# Designing a minibinder for a DUF4240 domain-containing protein

The binder covers a sheet on the target, a DUF4240 domain-containing protein from Pseudomonadaceae. This surface mixes aromatic and methionine side chains with acidic ones and is bordered by loops and the C-terminal tail.

Target sequence: MSAKSEAFWNQLCADAGVDPQRRLAARQAVLADAKALDSCFYRADDNDPEGEELDLGDAKVLFLGPFEAPVEWDAAEREEFFGESDPSAFFNALIECEAEPGSKAFFLPEIGDFVAVMPTPDKVEMYFLHDWSDEEDGCHCVLVRADVDL

Starting binder, 85 residues: RLLRIAARIVRRQLRALGLPDNPEVVAESLRESIPEVREEFRREGIDVAEIDTPGGIAVVVNYHMDHLDRYLALMDEYAREHGLR

The predicted pose of the binder on its target:
Amino acid sequence: MSAKSEAFWNQLCADAGVDPQRRLAARQAVLADAKALDSCFYRADDNDPEGEELDLGDAKVLFLGPFEAPVEWDAAEREEFFGESDPSAFFNALIECEAEPGSKAFFLPEIGDFVAVMPTPDKVEMYFLHDWSDEEDGCHCVLVRADVDL
Amino acid sequence: RLLRIAARIVRRQLRALGLPDNPEVVAESLRESIPEVREEFRREGIDVAEIDTPGGIAVVVNYHMDHLDRYLALMDEYAREHGLR
Repeated sequence: MSAKSEAFWNQLCADAGVDPQRRLAARQAVLADAKALDSCFYRADDNDPEGEELDLGDAKVLFLGPFEAPVEWDAAEREEFFGESDPSAFFNALIECEAEPGSKAFFLPEIGDFVAVMPTPDKVEMYFLHDWSDEEDGCHCVLVRADVDL
Repeated sequence: RLLRIAARIVRRQLRALGLPDNPEVVAESLRESIPEVREEFRREGIDVAEIDTPGGIAVVVNYHMDHLDRYLALMDEYAREHGLR
């Protein structure tokens, strides 16, 4: 990592309240994981909602399994989180942008991002990013499968 | 629109497979194929109103990847008609 990229990373982690060395190790583990899948991120342009989505770039998605609501949630909390979506369409994943931190291509996920995951070069599965938190052990995301109702 | 995302995905997939990926040819062949995709899913009892959604993108992309020979033929026909490669 260049000195410019390291400075960007240290500031990013400081803003998130996480240790930059641990967070970097977690990022590198995802990017190197053979089970991590290729993906492309797209984002609605708030200034032109009828126009083209922004092509954010490539990221690795490491699925961790189905999302399970914490047992302490009541019915209202479950309804607020899942909305009208089937709870079985929600998945936990670690996600890391493939671009070098601080570069123009580097991005962080945002809720509502449109994620095209390609488990193989000839298949695509579409997801929305439903929730995310940057933790010391990685960028923890909840993805909602957008193509299961077809 | 969402078809542009489908075209970008398909171009990436074609490039990974070492196949022709001219951006205009890919995008217009996808657009021309939509009635065929809608009809195929209508016969199977699937509501095709969702083609303009994220799920619809996956349906269109995966359909053509499952029928790649036909899709490549559509691309070749379009390219030939318009003097493209």

All structures and binding effects described here come from a predictive model, not from experiments. Each trial alters the current lead, the best design so far, and is compared with it. Residues belong to the binder unless assigned to the target.

## Trial 1

What does I5->M + E44->R do to the starting design?

Result: A large predicted gain. In helix 2, E44 has no lasting contact, whereas R44 rests against the target's terminal L150 and hydrogen-bonds to its backbone. A positive charge plausibly suits this acidic tail. M5, in helix 1, keeps isoleucine's contacts with target Y42, E53 and F114, while I57 leaves target F114. Neither substitution is tested alone, and both enter the current lead.

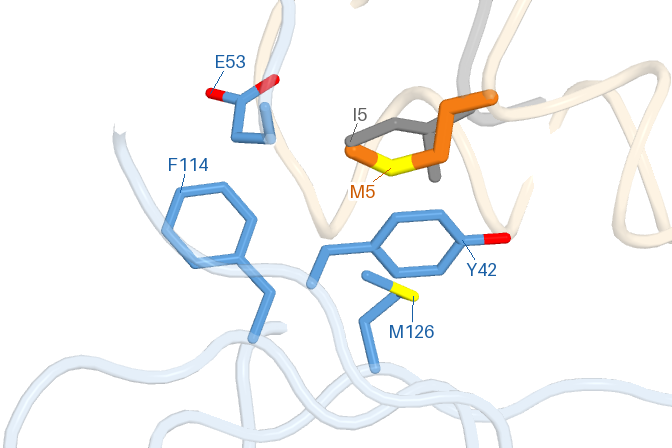
I5->M beside target Y42, E53, F114 and M126, with the old side chain gray, the new one orange and target residues blue. Only one of the repeated predictions is pictured each time, with dashes for its possible hydrogen bonds; the text counts only contacts that most of the models share.

## Trial 2

How does R1->H + A58->L fare?

Result: Predicted affinity falls sharply, and the binder cannot be placed reliably. R1 only grazes the target's E50–E52 loop, while A58, in helix 4, sits against target M126. Leucine may be too bulky there.

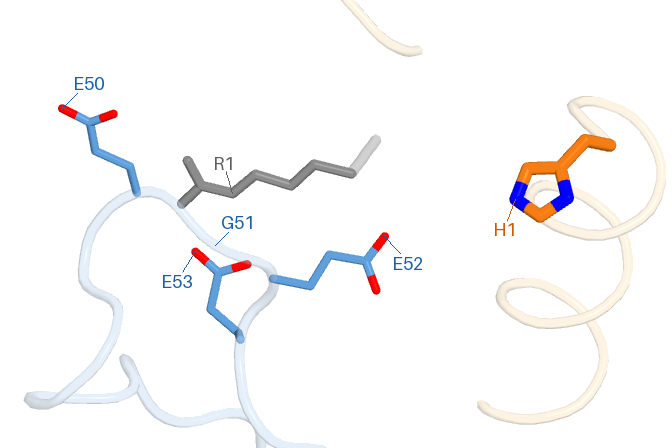
R1->H overlaid on the earlier pose, near target E50 to E53.

## Trial 3

What follows from N62->V + M65->N in helix 4?

Result: The modelled interaction gets much weaker, with no dependable arrangement. In the current lead, N62 hydrogen-bonds to the backbone of target V124, and M65 touches target D122. Valine's side chain cannot form that bond, and asparagine has less reach than methionine, so either could matter.

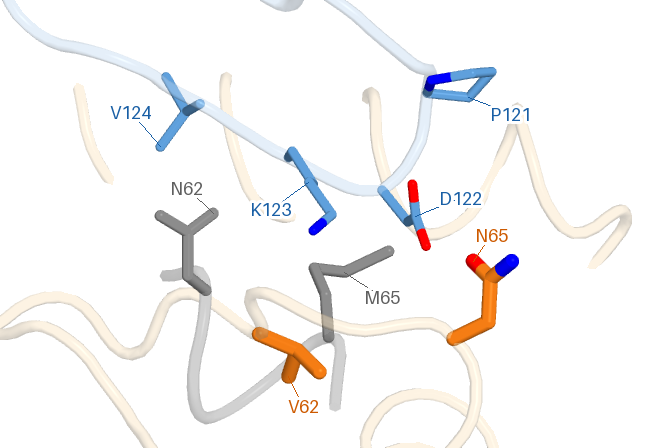
N62->V + M65->N overlaid on the earlier pose, near target P121 to V124.

## Trial 4

What happens with F41->D + R44->K in helix 2?

Result: A large predicted loss. Both positions let go of target L150, and P54 shifts from target F114 to target A146. Aspartate puts negative charge near an acidic tail, and lysine, though positive, does not reproduce arginine's backbone bond.

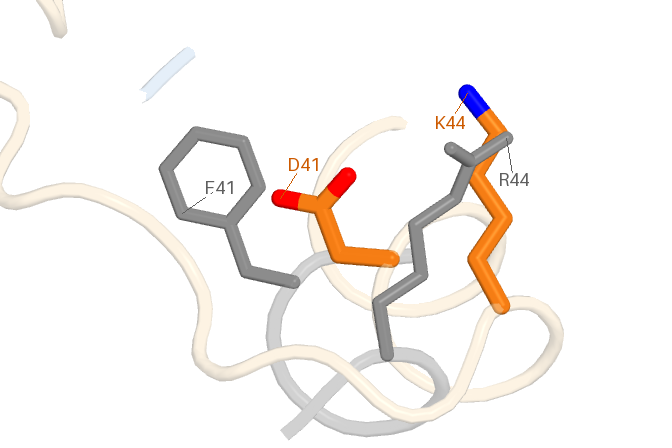
F41->D + R44->K, with the old binder laid onto the new pose.

## Trial 5

How does Q13->W + P54->L affect binding?

Result: It is predicted to diminish binding greatly, leaving the placement uncertain. Q13, in helix 1, hydrogen-bonds to the backbones of target P121 and K123, a pairing tryptophan is unlikely to mimic. P54, in helix 4, nestles against target F114, M126 and F128, where leucine may fit less well.

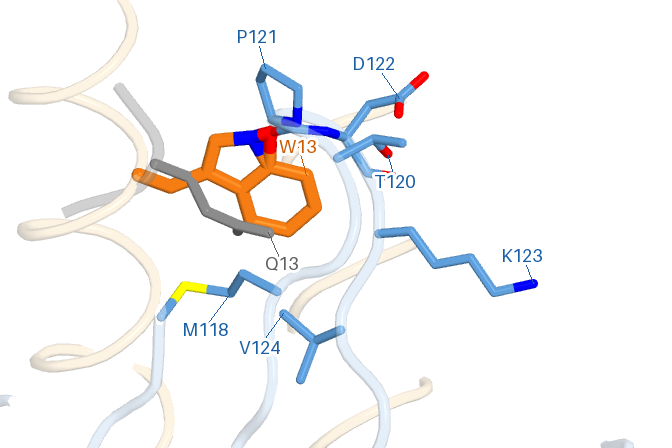
Q13->W beside target M118 and T120 to V124.

## Trial 6

What is the effect of F41->V + N62->K?

Result: Predicted affinity falls steeply. V41 still touches target L150, but K62 loses asparagine's bond to target V124. P54 also parts from target M126 and F128, and M65 from target D122. Helix 4 appears to loosen, outweighing new helix 1 contacts such as a salt bridge from R8 to target D58.

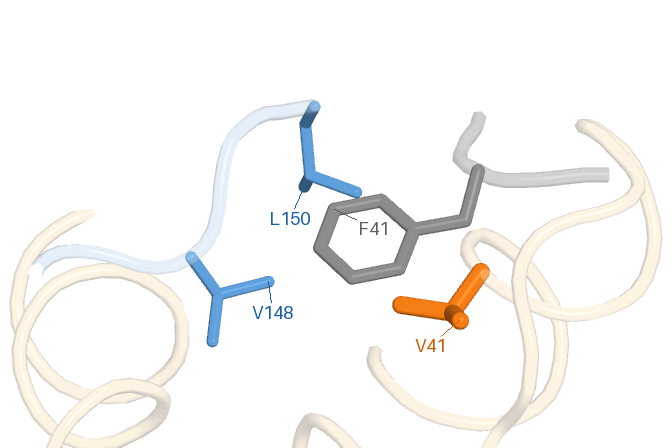
F41->V beside target V148 and L150.

## Trial 7

How does R1->N + A58->Y compare with the current lead?

Result: The predicted loss is large, and no trustworthy complex emerges. Another big side chain replaces the alanine beside target M126, again suggesting crowding, although removing R1's charge near the acidic loop may contribute.

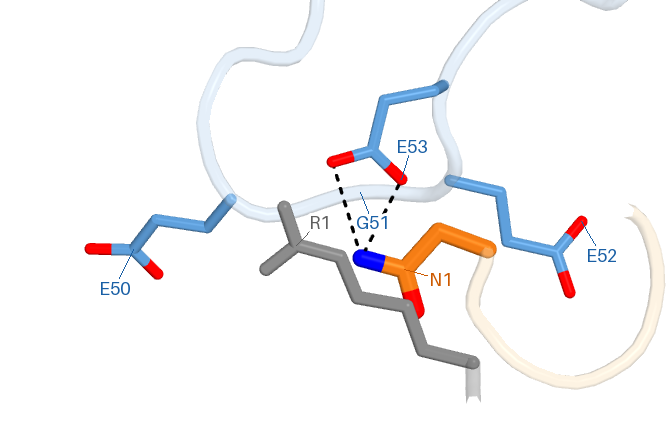
R1->N beside target E50 to E53.

## Trial 8

What does F41->V + R44->A do?

Result: The modelled interaction gets weaker. Valine retains contact with target L150, but alanine only brushes it and loses arginine's hydrogen bond. Helix 4 seems to shift: G55 and V59 engage target V148 and A58 meets target V124, while P54 leaves target M126 and F128.

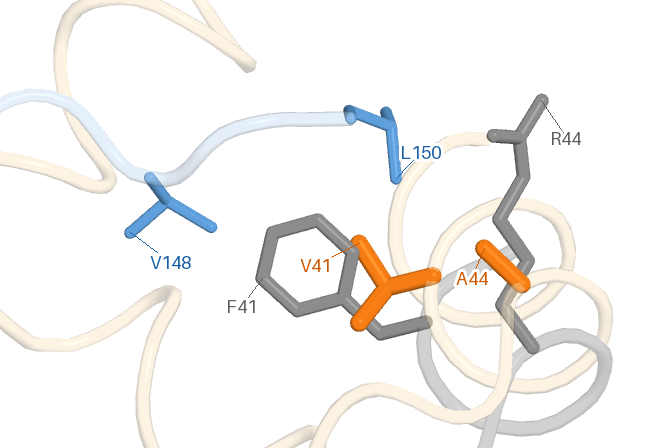
F41->V + R44->A beside target V148 and L150.

## Trial 9

What comes of Q13->E + T53->Y?

Result: A large predicted loss, with no clear binding position. Glutamate matches glutamine's size but cannot donate its hydrogen bonds, and it brings negative charge near target D122. The loop residue T53 hardly reaches target V148, so tyrosine's role is unclear.

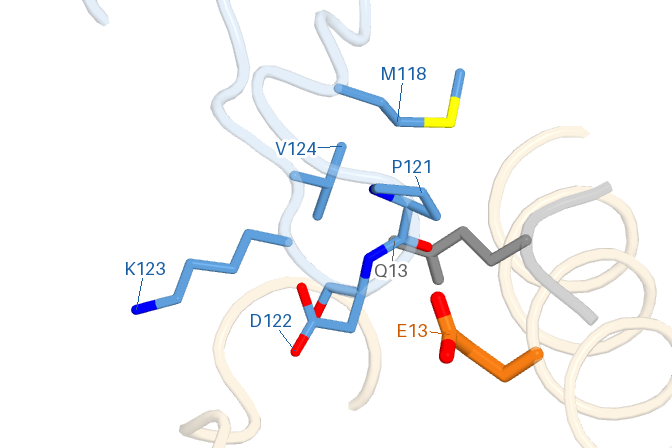
Q13->E overlaid on the earlier pose, near target M118 and P121 to V124.

## Trial 10

How does M5->I + R12->K in helix 1 fare?

Result: Predicted affinity rises. K12 keeps arginine's contacts with target D38, C40 and M118 and its salt bridge to target D58, but drops the bonds to target S39 and E98. I5 retains only target Y42, and Q13 leaves target D122. Meanwhile, R8 gains a salt bridge to target D58, and R1 engages target E52 and E53. The substituted positions' own contacts do not explain the gain; perhaps lysine lets the helix settle differently. Both substitutions carry forward.

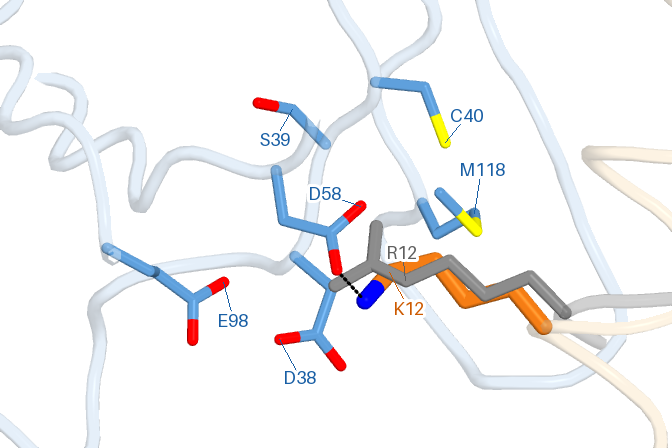
R12->K among target D38, S39, C40, D58, E98 and M118.

## Trial 11

What happens with I57->F + N62->I in helix 4?

Result: The pair is predicted to diminish binding severely, and the binder's position becomes unreliable. Isoleucine removes the amide that bonds to target V124, as the earlier N62 replacements do. Phenylalanine may also crowd target M126, which I57 touches.

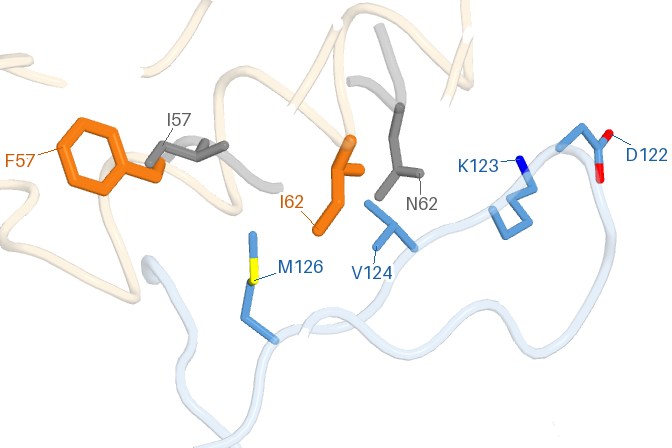
I57->F + N62->I overlaid on the earlier pose, near target D122 to V124 and M126.

## Trial 12

What follows from Q13->P + V61->L?

Result: Predicted affinity falls a long way, without a convincing complex. Proline cannot supply glutamine's bonds to target P121 and K123 and may distort helix 1. In helix 4, leucine adds bulk where V61 already meets target V124.

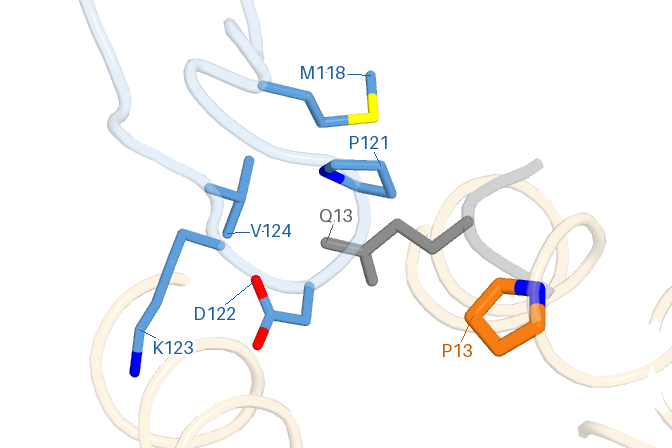
Q13->P overlaid on the earlier pose, near target M118 and P121 to V124.

## Trial 13

How does L17->A + E50->S affect binding?

Result: The modelled interaction gets far weaker. Shortening L17, in helix 1, removes its nonpolar contact with target P121. In helix 3, serine loses only glutamate's faint touch on target V148. The contacts point toward L17, though the pair cannot be separated.

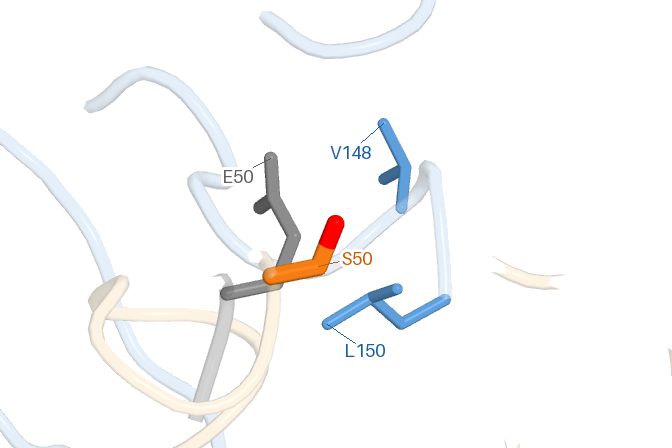
Binder E50->S beside target V148 and L150.

## Trial 14

What is the effect of R4->Y + A58->M?

Result: A heavy predicted loss, with no settled placement. R4, in helix 1, forms a salt bridge with target E52 and bonds to the backbone of target E53. Tyrosine lacks its charge, while methionine may overfill the space near target V124 and M126.

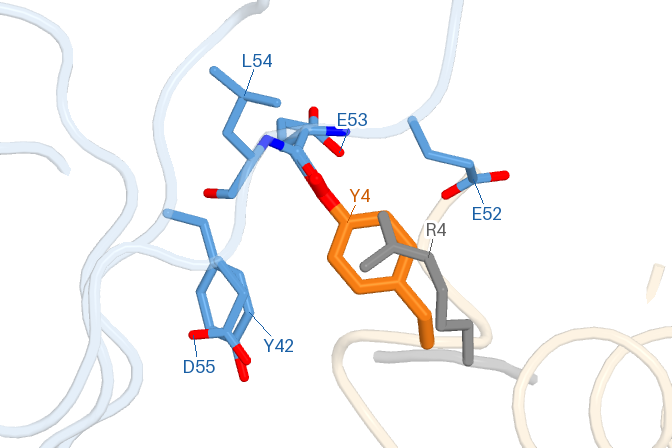
R4->Y beside target Y42 and E52 to D55.

## Trial 15

What does P54->F + G55->L do in helix 4?

Result: Predicted affinity falls. F54 keeps target F114 and M126 but trades target F128 for target Y42. L55 reaches target A146 and L150, where glycine only skims the tail, and F41 loses target V148. The added bulk seems to displace existing contacts.

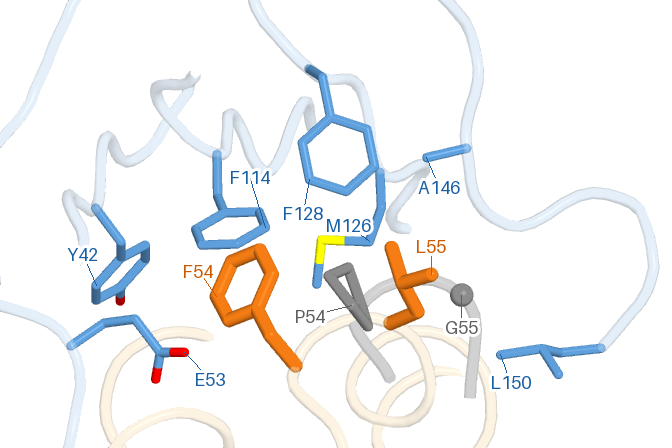
P54->F + G55->L among target Y42, F114, M126, F128, A146 and L150.

## Trial 16

How does Q13->M + V59->A fare?

Result: It is predicted to diminish binding. Methionine touches more of the target's P121–V124 loop but makes neither of glutamine's hydrogen bonds. In helix 4, A59 scarcely reaches target L150, which valine contacts. Broader packing apparently fails to offset these losses.

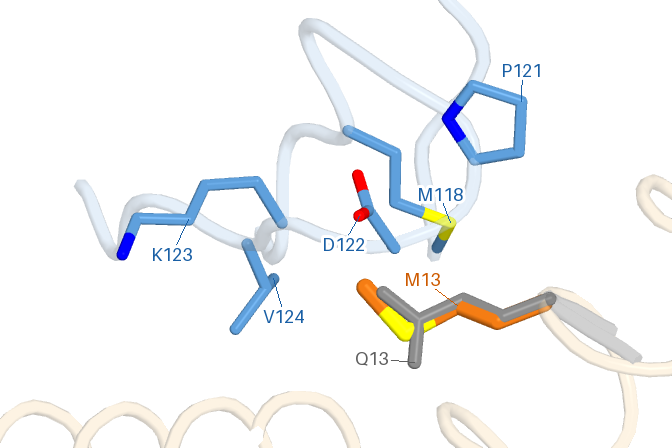
Q13->M beside target M118 and P121 to V124.

## What the target wants

The best design comes from trial 10. It differs from the start by R12->K + E44->R, with a large predicted gain and a confidently modelled interface.

Final sequence: RLLRIAARIVRKQLRALGLPDNPEVVAESLRESIPEVREEFRRRGIDVAEIDTPGGIAVVVNYHMDHLDRYLALMDEYAREHGLR

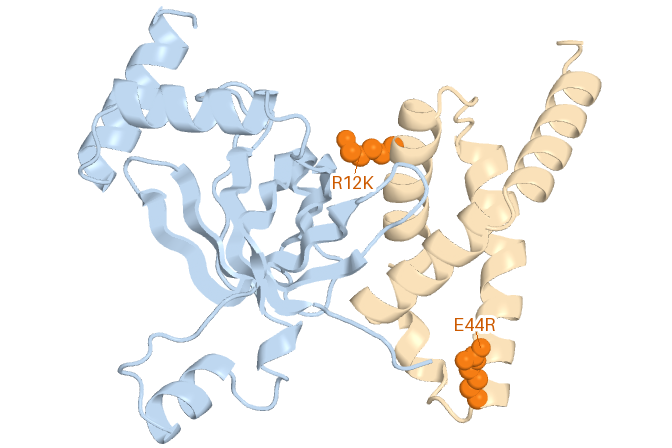
The final complex, with the target pale blue, the binder pale orange and side chains that differ from the start as orange spheres.

Because substitutions come in pairs, preferences at single positions are inferences. The predictions favor positive side chains at binder positions 1, 4, 8 and 12, facing target E52, E53, D55 and D58. They favor the amides Q13 and N62 for bonding to the backbone of the target's P121–V124 loop, surrounded by nonpolar I9, L17, V61 and M65.

On the sheet, I5 covers target Y42, and compact P54 suits target F114, M126 and F128. Hydrophobic F41, I46 and V59 hold the target's tail, together with arginine at 44.

The predictions disfavor replacing either amide, removing R4's charge, putting acids near the tail, trimming L17, R44 or V59, and adding bulk at binder positions 54, 55 or 58.